# Point mutations in a nanobody designed against a protein from an uncultured bacterium

The starting design was a 124-residue nanobody that lay against its target mainly through CDR1 and CDR3. The target, possibly one domain of a larger protein, came from an uncultured bacterium (genome assembly Metasoil_fosmids_resub). All structures and outcomes here were predicted by computer, and binding was never measured.

Target sequence: MSGRKFQIVVLDRGFVYAGHVAIEGDWVDIEDAINLRYWGTTRGLGQLALEGPTDGTKIDRVGHVRAPIRALISLIDTREESWTQS

Starting nanobody: QVQLVESGGGLVQTGDSLRLSCAASGRTFHLFAMGWFRQAPGKERELVAAINNNGKRTYYADFAKGRFTISRDNAKNMLYLRMSSLKPEDTAVYYCAASSDNNPRKVKEDDVYWGQGTQVTVSS

Here is the predicted structure of the unmutated complex.
């Protein structure tokens, strides 16, 4: 969606998603959401954000996710080229 | 769910070339490794070729090496399979698939999201 950024979303209880994020009232709204099942990194989630998926990365399609904003731990900006470039 | 739509199949002669295309909807195409599978009548679906999310790593089944080329264009949300030197044995329904696993060597039938398939028929 226009205006949304592609971000990694860390939620309470350790749920980690990525997608096009907006804050809408008391909700975190994630479009085109994927679950990051395996990060596949040696330097944690920051590596995934900056460098994009690796050969060890495993994802699941989720679609649309809404979570209460109180469940939000962090939104991590991604490096656009690492996630959108072929 | 992402929609995957294959095209480019048809009836061709032995020795011909053919390019299959797969159009993906949505904004997540570039996140997935992709594969082409095929299924001939009475046979199990089998991996033909796979490519990781950014296009830098590929894997080919033995029967495809040297004859088939997988590629992708993330800007256009397109996956391709160029097939050359086609044989009657290549007759099958060809499926585009998006893989949860980003390692092309680990793209497996039970861990993918499927397209509808396109028929390729190679006559003698």
């Amino acid at each position: 969606m226009s205006g949304r950024k592609f971000q990694i979303v860390v939620l309470d209880r350790g749920f980690v998603y990525a997608g096009h994020v907006a804050i809408e009232g008391d909700w975190v709204d994630i479009e085109d959401a994927i679950n990051l099942r395996y990060w596949g990194t040696t330097r944690g989630l920051g590596q995934l954000a900056l460098e994009g998926p690796t050969d060890g990365t495993k994802i699941d399609r989720v679609g649309h996710v809404r979570a209460p904003i109180r469940a939000l731990i962090s939104l991590i900006d991604t490096r656009e080229e690492s996630w959108t470039q072929s | 769910q992402v929609q995957l739509v294959e095209s480019g199949g048809g009836l061709v002669q032995t020795g011909d070339s053919l390019r299959l295309s797969c159009a993906a909807s949505g904004r997540t195409f570039h996140l997935f490794a992709m594969g082409w599978f095929r299924q001939a009548p009475g046979k199990e679906r089998e991996l033909v070729a796979a490519i990781n999310n950014n296009g830098k790593r590929t894997y080919y089944a033995d029967f495809a090496k040297g004859r088939f080329t997988i590629s992708r264009d993330n800007a256009k949300n397109m996956l391709y399979l160029r097939m050359s030197s086609l044989k009657p044995e290549d007759t099958a329904v060809y499926y585009c698939a998006a893989s949860s696993d980003n390692n092309p060597r680990k793209v497996k039938e039970d861990d993918v999201y499927w397209g509808q398939g396109t028929q390729v028929t190679v006559s003698s």

Numbering runs sequentially along each chain and follows no antibody scheme. CDR1 covered a hydrophobic patch formed by target F6, I34, I59 and W83. CDR3 made backbone hydrogen bonds with target T57 and I59, and salt bridges with target R37 and K58, while CDR2 reached target P53 and D55. In each trial, a script made one mutation in the best design so far, called the reference.

Trial 1. L31I moved the branch point of a CDR1 leucine that rested on target F6, I34 and W83. The variant ranked worse and was dropped. Isoleucine kept those neighbours and added target I59, so greater hydrophobic contact was no guarantee of improvement. Branching next to the backbone may have crowded the loop.

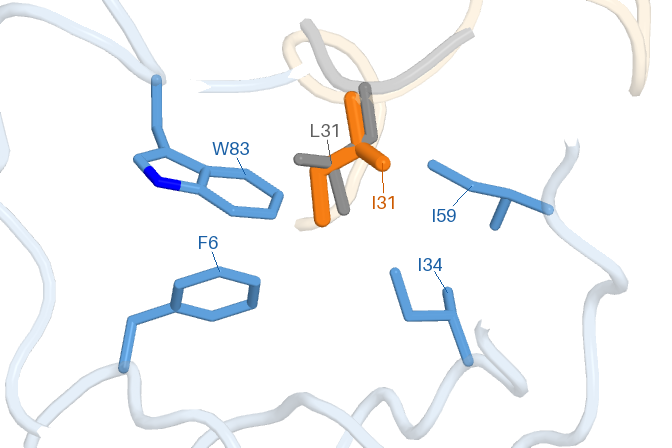
L31I beside target F6, I34, I59 and W83, with the old side chain gray, the new one orange and target residues blue. Throughout, dashed lines are the polar contacts of just the one model drawn; the text follows the consensus of the predictions, so the two can differ.

Trial 2. F32M put a flexible chain in place of the CDR1 ring that lay against target I34, I59 and R61. The ranking hardly moved, and the reference stood. Methionine retained target I59 and R61 but gave up I34, which binder T28 now touched. Although other contacts also shifted, the site appeared to accept either hydrophobic side chain.

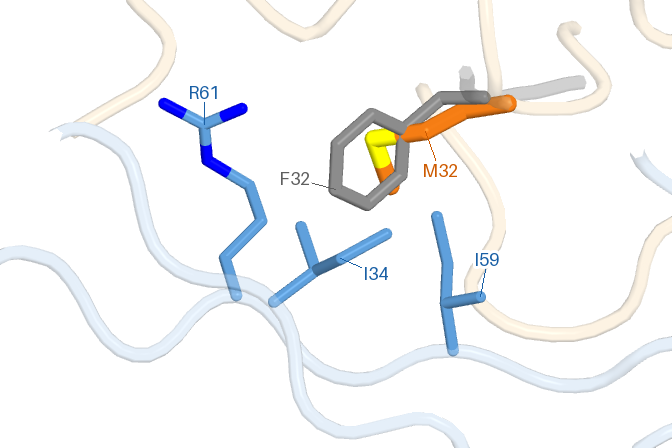
F32M with target I34, I59 and R61.

Trial 3. N54K lengthened a CDR2 residue that only grazed target Q85 and S86. Predicted affinity was essentially unchanged, so the mutation was not kept. Lysine leaned on both residues and hydrogen-bonded to the backbone of target E51 and S82, while binder K56 replaced N74 against target S86. The cost of ordering a long, flexible side chain may have offset the new bonds.

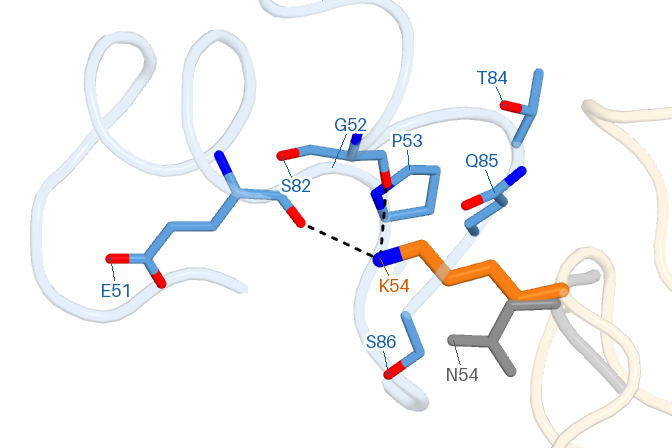
N54K near target E51, S82, Q85 and S86.

Trial 4. Y113F removed the hydroxyl from a CDR3 tyrosine that lay against target R61 and hydrogen-bonded to its backbone. The two designs came out about level, and the reference was retained. The ring stayed on target R61, and binder V2 formed a backbone hydrogen bond to that residue, perhaps compensating for the one lost.

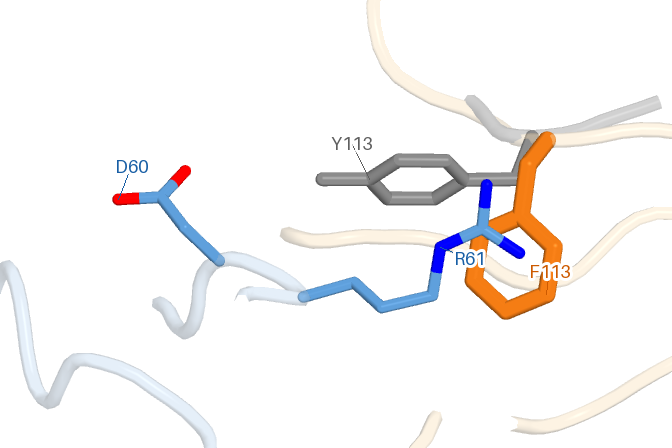
Y113F with target D60 and R61.

Trial 5. N103R introduced a positive charge in CDR3, where asparagine touched target D55. Predicted affinity fell, and the variant was discarded. Arginine touched the aspartate without forming a salt bridge. Despite new contacts elsewhere, binder L31 parted from target F6 and I34, and binder N53 from target P53, suggesting that the longer side chain disturbed the overall fit.

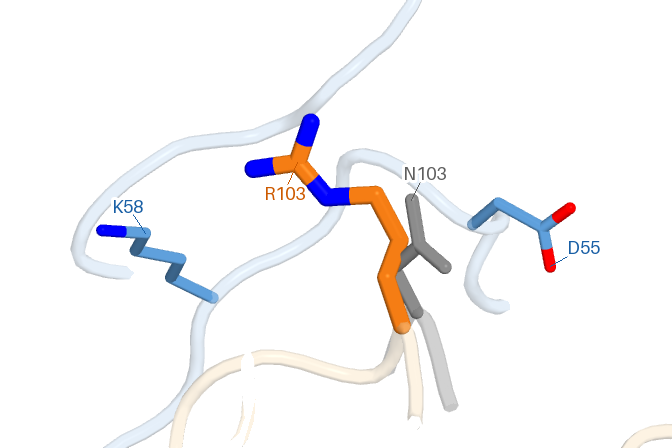
N103R near target D55 and K58.

Trial 6. L31S substituted a small polar residue for the CDR1 leucine on target F6, I34 and W83. This design ranked higher and became the reference. Serine touched only target W83, but binder T28 and H30 both reached target F6, and T28 hydrogen-bonded to the backbone of target D32. Binder R27 lost its hydrogen bond to target H20. Removing bulk probably let the loop settle in a way that neither leucine nor isoleucine allowed.

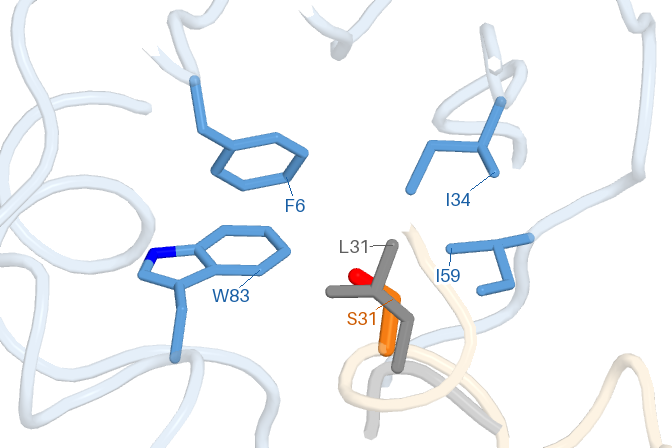
L31S with target F6, I34, I59 and W83.

Trial 7. R27S shortened a CDR1 arginine that contacted target H20 and formed salt bridges with target E31 and D32. The variant ranked about the same and was not adopted. Serine hydrogen-bonded to target H20 and D32, and its backbone also bonded to D32. These short polar links apparently served as well as the salt bridges, which often contribute little when exposed to water.

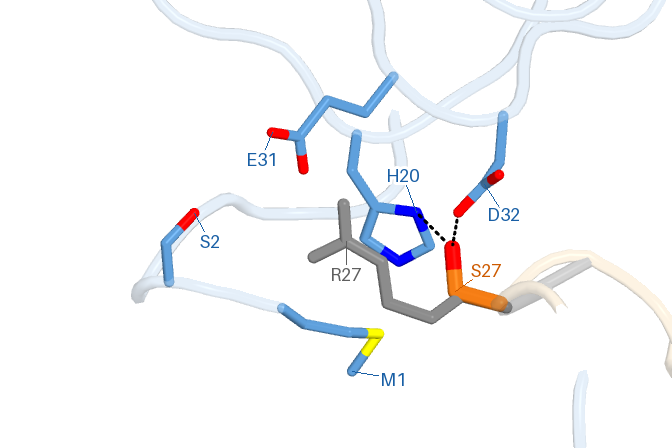
R27S near target H20, E31 and D32.

Trial 8. D111F placed an aromatic ring in CDR3, where aspartate formed a salt bridge with target K58. The design came out far behind in the prediction and was rejected. It could not be placed on the target with confidence, so its contacts were unknown. Losing the negative charge beside target K58 and R37 was a plausible cause, possibly compounded by bulk.

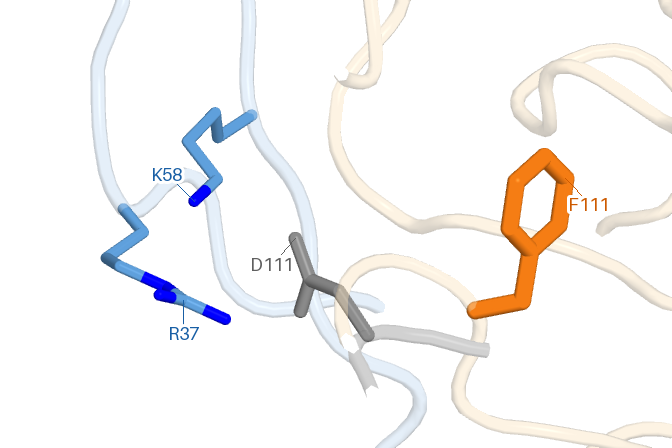
D111F laid onto the earlier design's pose, with target R37 and K58.

Trial 9. Y113F was tried again, now alongside S31, in a reference whose tyrosine lay on target R61 without hydrogen-bonding to it. Predicted affinity rose, and the reference now carried L31S and Y113F. Phenylalanine stayed on target R61, binder V2 gained a backbone hydrogen bond to that arginine, and binder F32 reached target D60. Unlike in trial 4, there was no tyrosine bond to forfeit, which may explain why the same mutation fared differently.

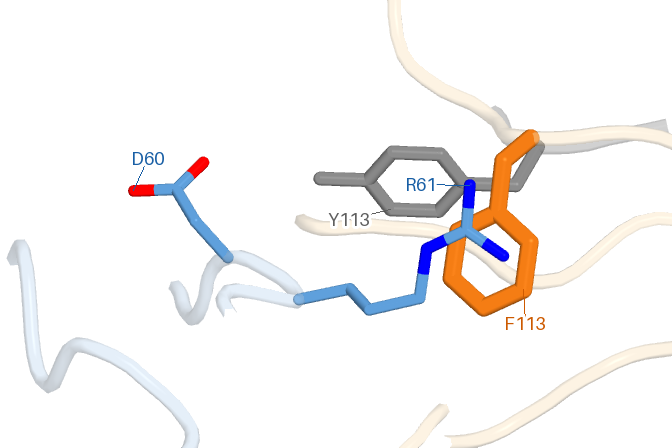
Y113F in the S31 background, with target D60 and R61.

Trial 10. G26K added a long basic side chain at a CDR1 glycine that only brushed target D32. The variant ranked lower and was set aside. Lysine formed a salt bridge with target D32, but the backbone bond from binder V2 to target R61 disappeared, as did a salt bridge between binder D111 and target R37. Those losses, or the loss of glycine's backbone freedom, may have outweighed the new charge pair.

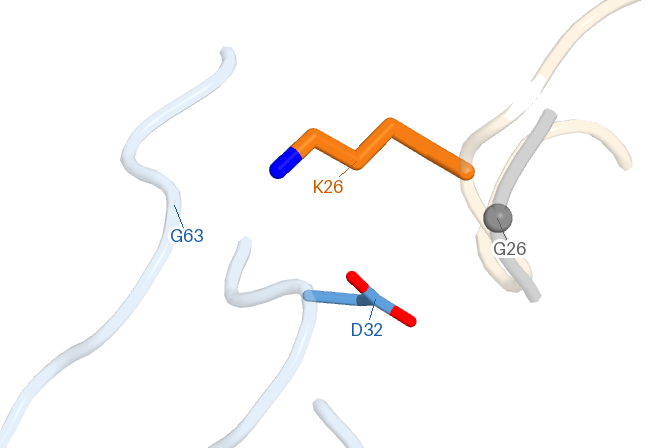
G26K near target D32 and G63.

Trial 11. F113V exchanged the CDR3 ring on target R61 for a small branched side chain. Predicted affinity dropped, and phenylalanine was kept. Valine still touched target R61, but binder V2 lost its backbone bond there, binder F32 left target D60, and binder D111 lost its salt bridge to target R37. A flat ring probably supported the arginine, and the contacts around it, better than valine could.

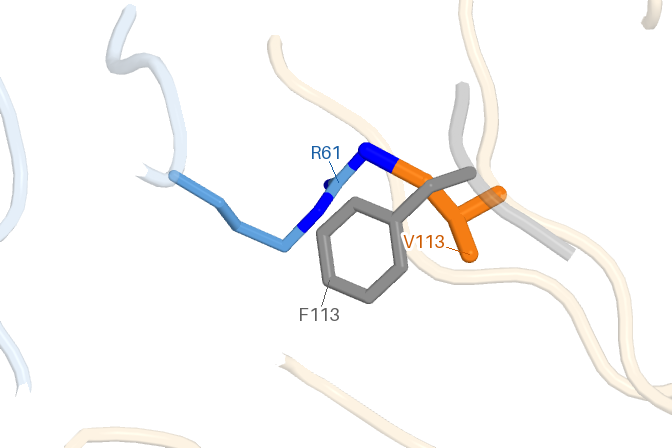
F113V beside target R61.

Trial 12. N103Y introduced a large aromatic residue at the CDR3 asparagine touching target D55. It ranked far worse and was discarded. No reliable binding arrangement emerged to show what tyrosine did. Together with the arginine result, this suggested poor tolerance of long or bulky residues next to binder N102, which hydrogen-bonded to the target backbone.

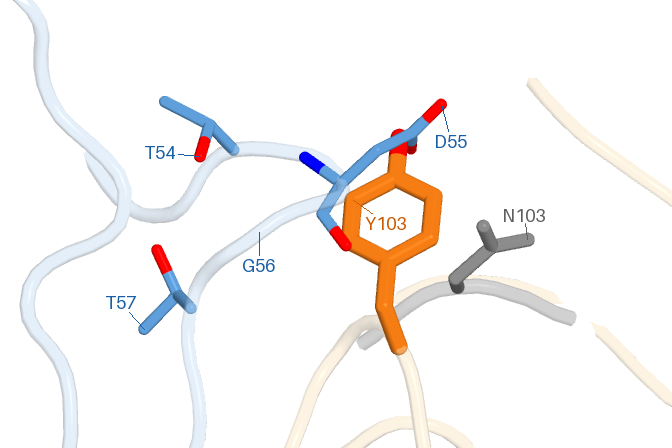
N103Y laid onto the earlier design's pose, with target T54, D55, G56 and T57.

Trial 13. N103D kept the size of the same asparagine beside target D55 but made it acidic. The variant came out behind in the prediction, leaving the reference in place. Aspartate still touched target D55, and the contacts alone did not explain the decline. Repulsion between like charges was the likely cause, and the three substitutions together pointed to a compact, neutral residue here.

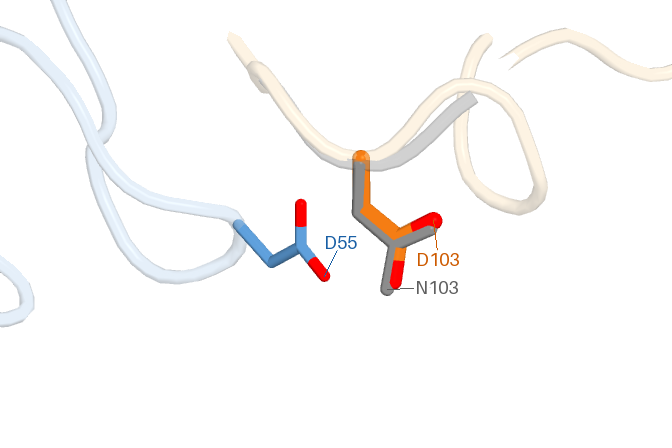
N103D beside target D55.

Trial 14. H30R replaced a CDR1 histidine that nestled against target F6, W83 and T84 and hydrogen-bonded to the backbone of W83. Predicted affinity fell sharply, and histidine was retained. Arginine kept only the contact with target T84. The compact imidazole ring seemed to combine aromatic packing with a well-placed hydrogen bond, neither of which the longer side chain reproduced.

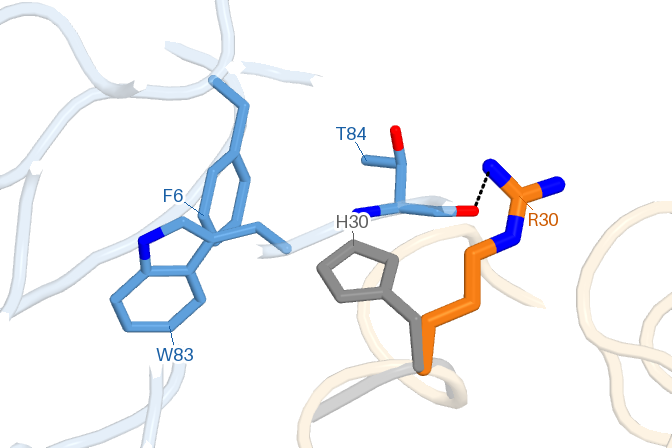
H30R with target F6, W83 and T84.

Trial 15. N53S trimmed a CDR2 asparagine that rested against target P53. The design came out ahead in the prediction and became the reference, adding N53S to the earlier two mutations. Serine made only marginal contact with the proline, while binder R27 gained a backbone hydrogen bond to target H20. The smaller residue may have let CDR1 seat more closely, although the contacts gave no direct explanation.

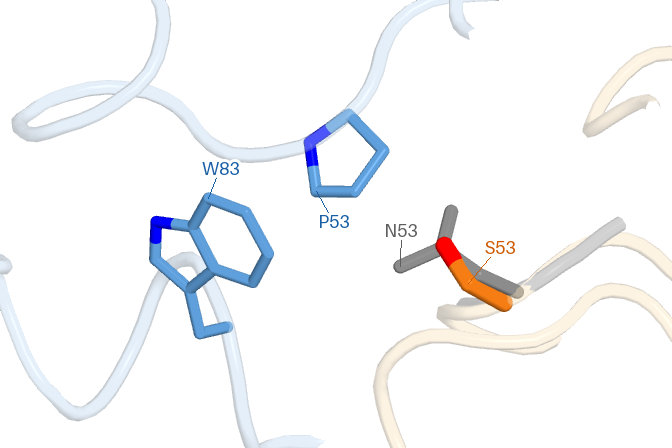
N53S near target P53 and W83.

Trial 16. F113Y restored the hydroxyl to the CDR3 ring lying on target R61. The reversion ranked lower and was not kept. Tyrosine regained its hydrogen bond to the backbone of target R61, but binder Q1 lost its contacts with target D32 and R61, and binder R27 its backbone bond to target H20. In this background, accommodating the hydroxyl appeared to cost more nearby than its own bond returned.

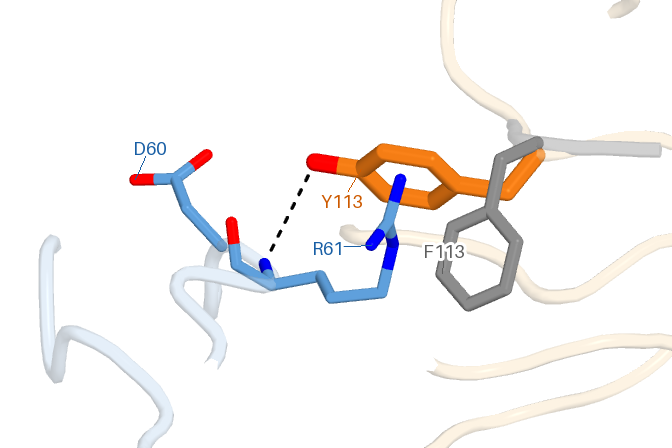
F113Y with target D60 and R61.

Trial 17. D111K reversed the charge of the CDR3 aspartate paired with target K58. Predicted affinity fell steeply, and the reference stood. Lysine found no stable partner, and backbone bonds from binder Q1, V2 and R27 to the target were lost. As with phenylalanine, the acidic partner for target K58 was gone, and here electrostatic repulsion probably added to the loss.

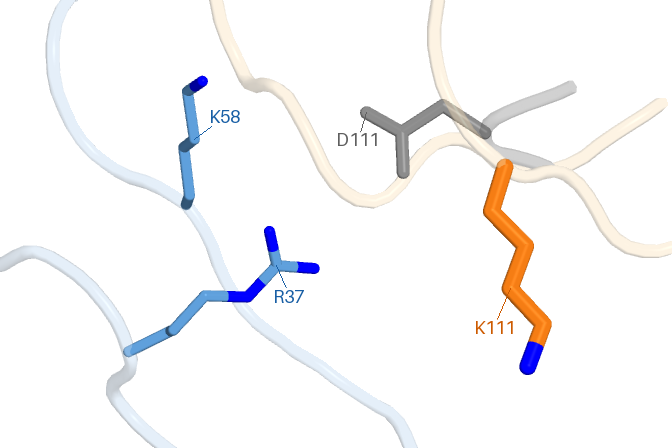
D111K near target R37 and K58.

The best design overall was that of trial 15, carrying L31S, N53S and Y113F. It ranked far better than the start, and its interface was predicted with confidence.

Final nanobody: QVQLVESGGGLVQTGDSLRLSCAASGRTFHSFAMGWFRQAPGKERELVAAINSNGKRTYYADFAKGRFTISRDNAKNMLYLRMSSLKPEDTAVYYCAASSDNNPRKVKEDDVFWGQGTQVTVSS

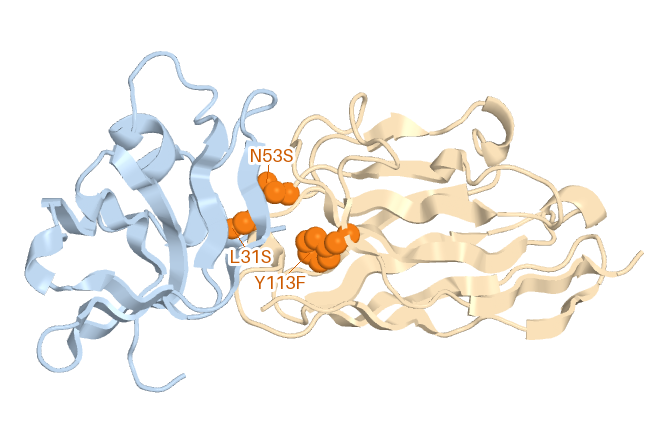
The whole final complex, with the target pale blue, the binder pale orange and side chains that differ from the start as orange spheres.

The predictions favored a binder supported at three places. Against target F6 and W83, they favored histidine at binder position 30, a small residue at 31, and phenylalanine or methionine at 32, facing target I59. Opposite target K58, they favored an acidic residue at binder 111, beside the backbone bonds made by binder S100 and N102, which were never mutated. On target R61, they favored an aromatic ring at binder 113, preferably phenylalanine once S31 was present.

Around these sites, the predictions preferred serine at binder 53, glycine at 26 and a compact, neutral residue at 103, while 27 and 54 tolerated the polar substitutions tried. They argued against arginine at 30, removal of the acid at 111, bulk or charge at 103, and large hydrophobic residues at 31. All three retained mutations made a side chain smaller, suggesting that room for the loops to settle mattered more than extra side-chain contacts.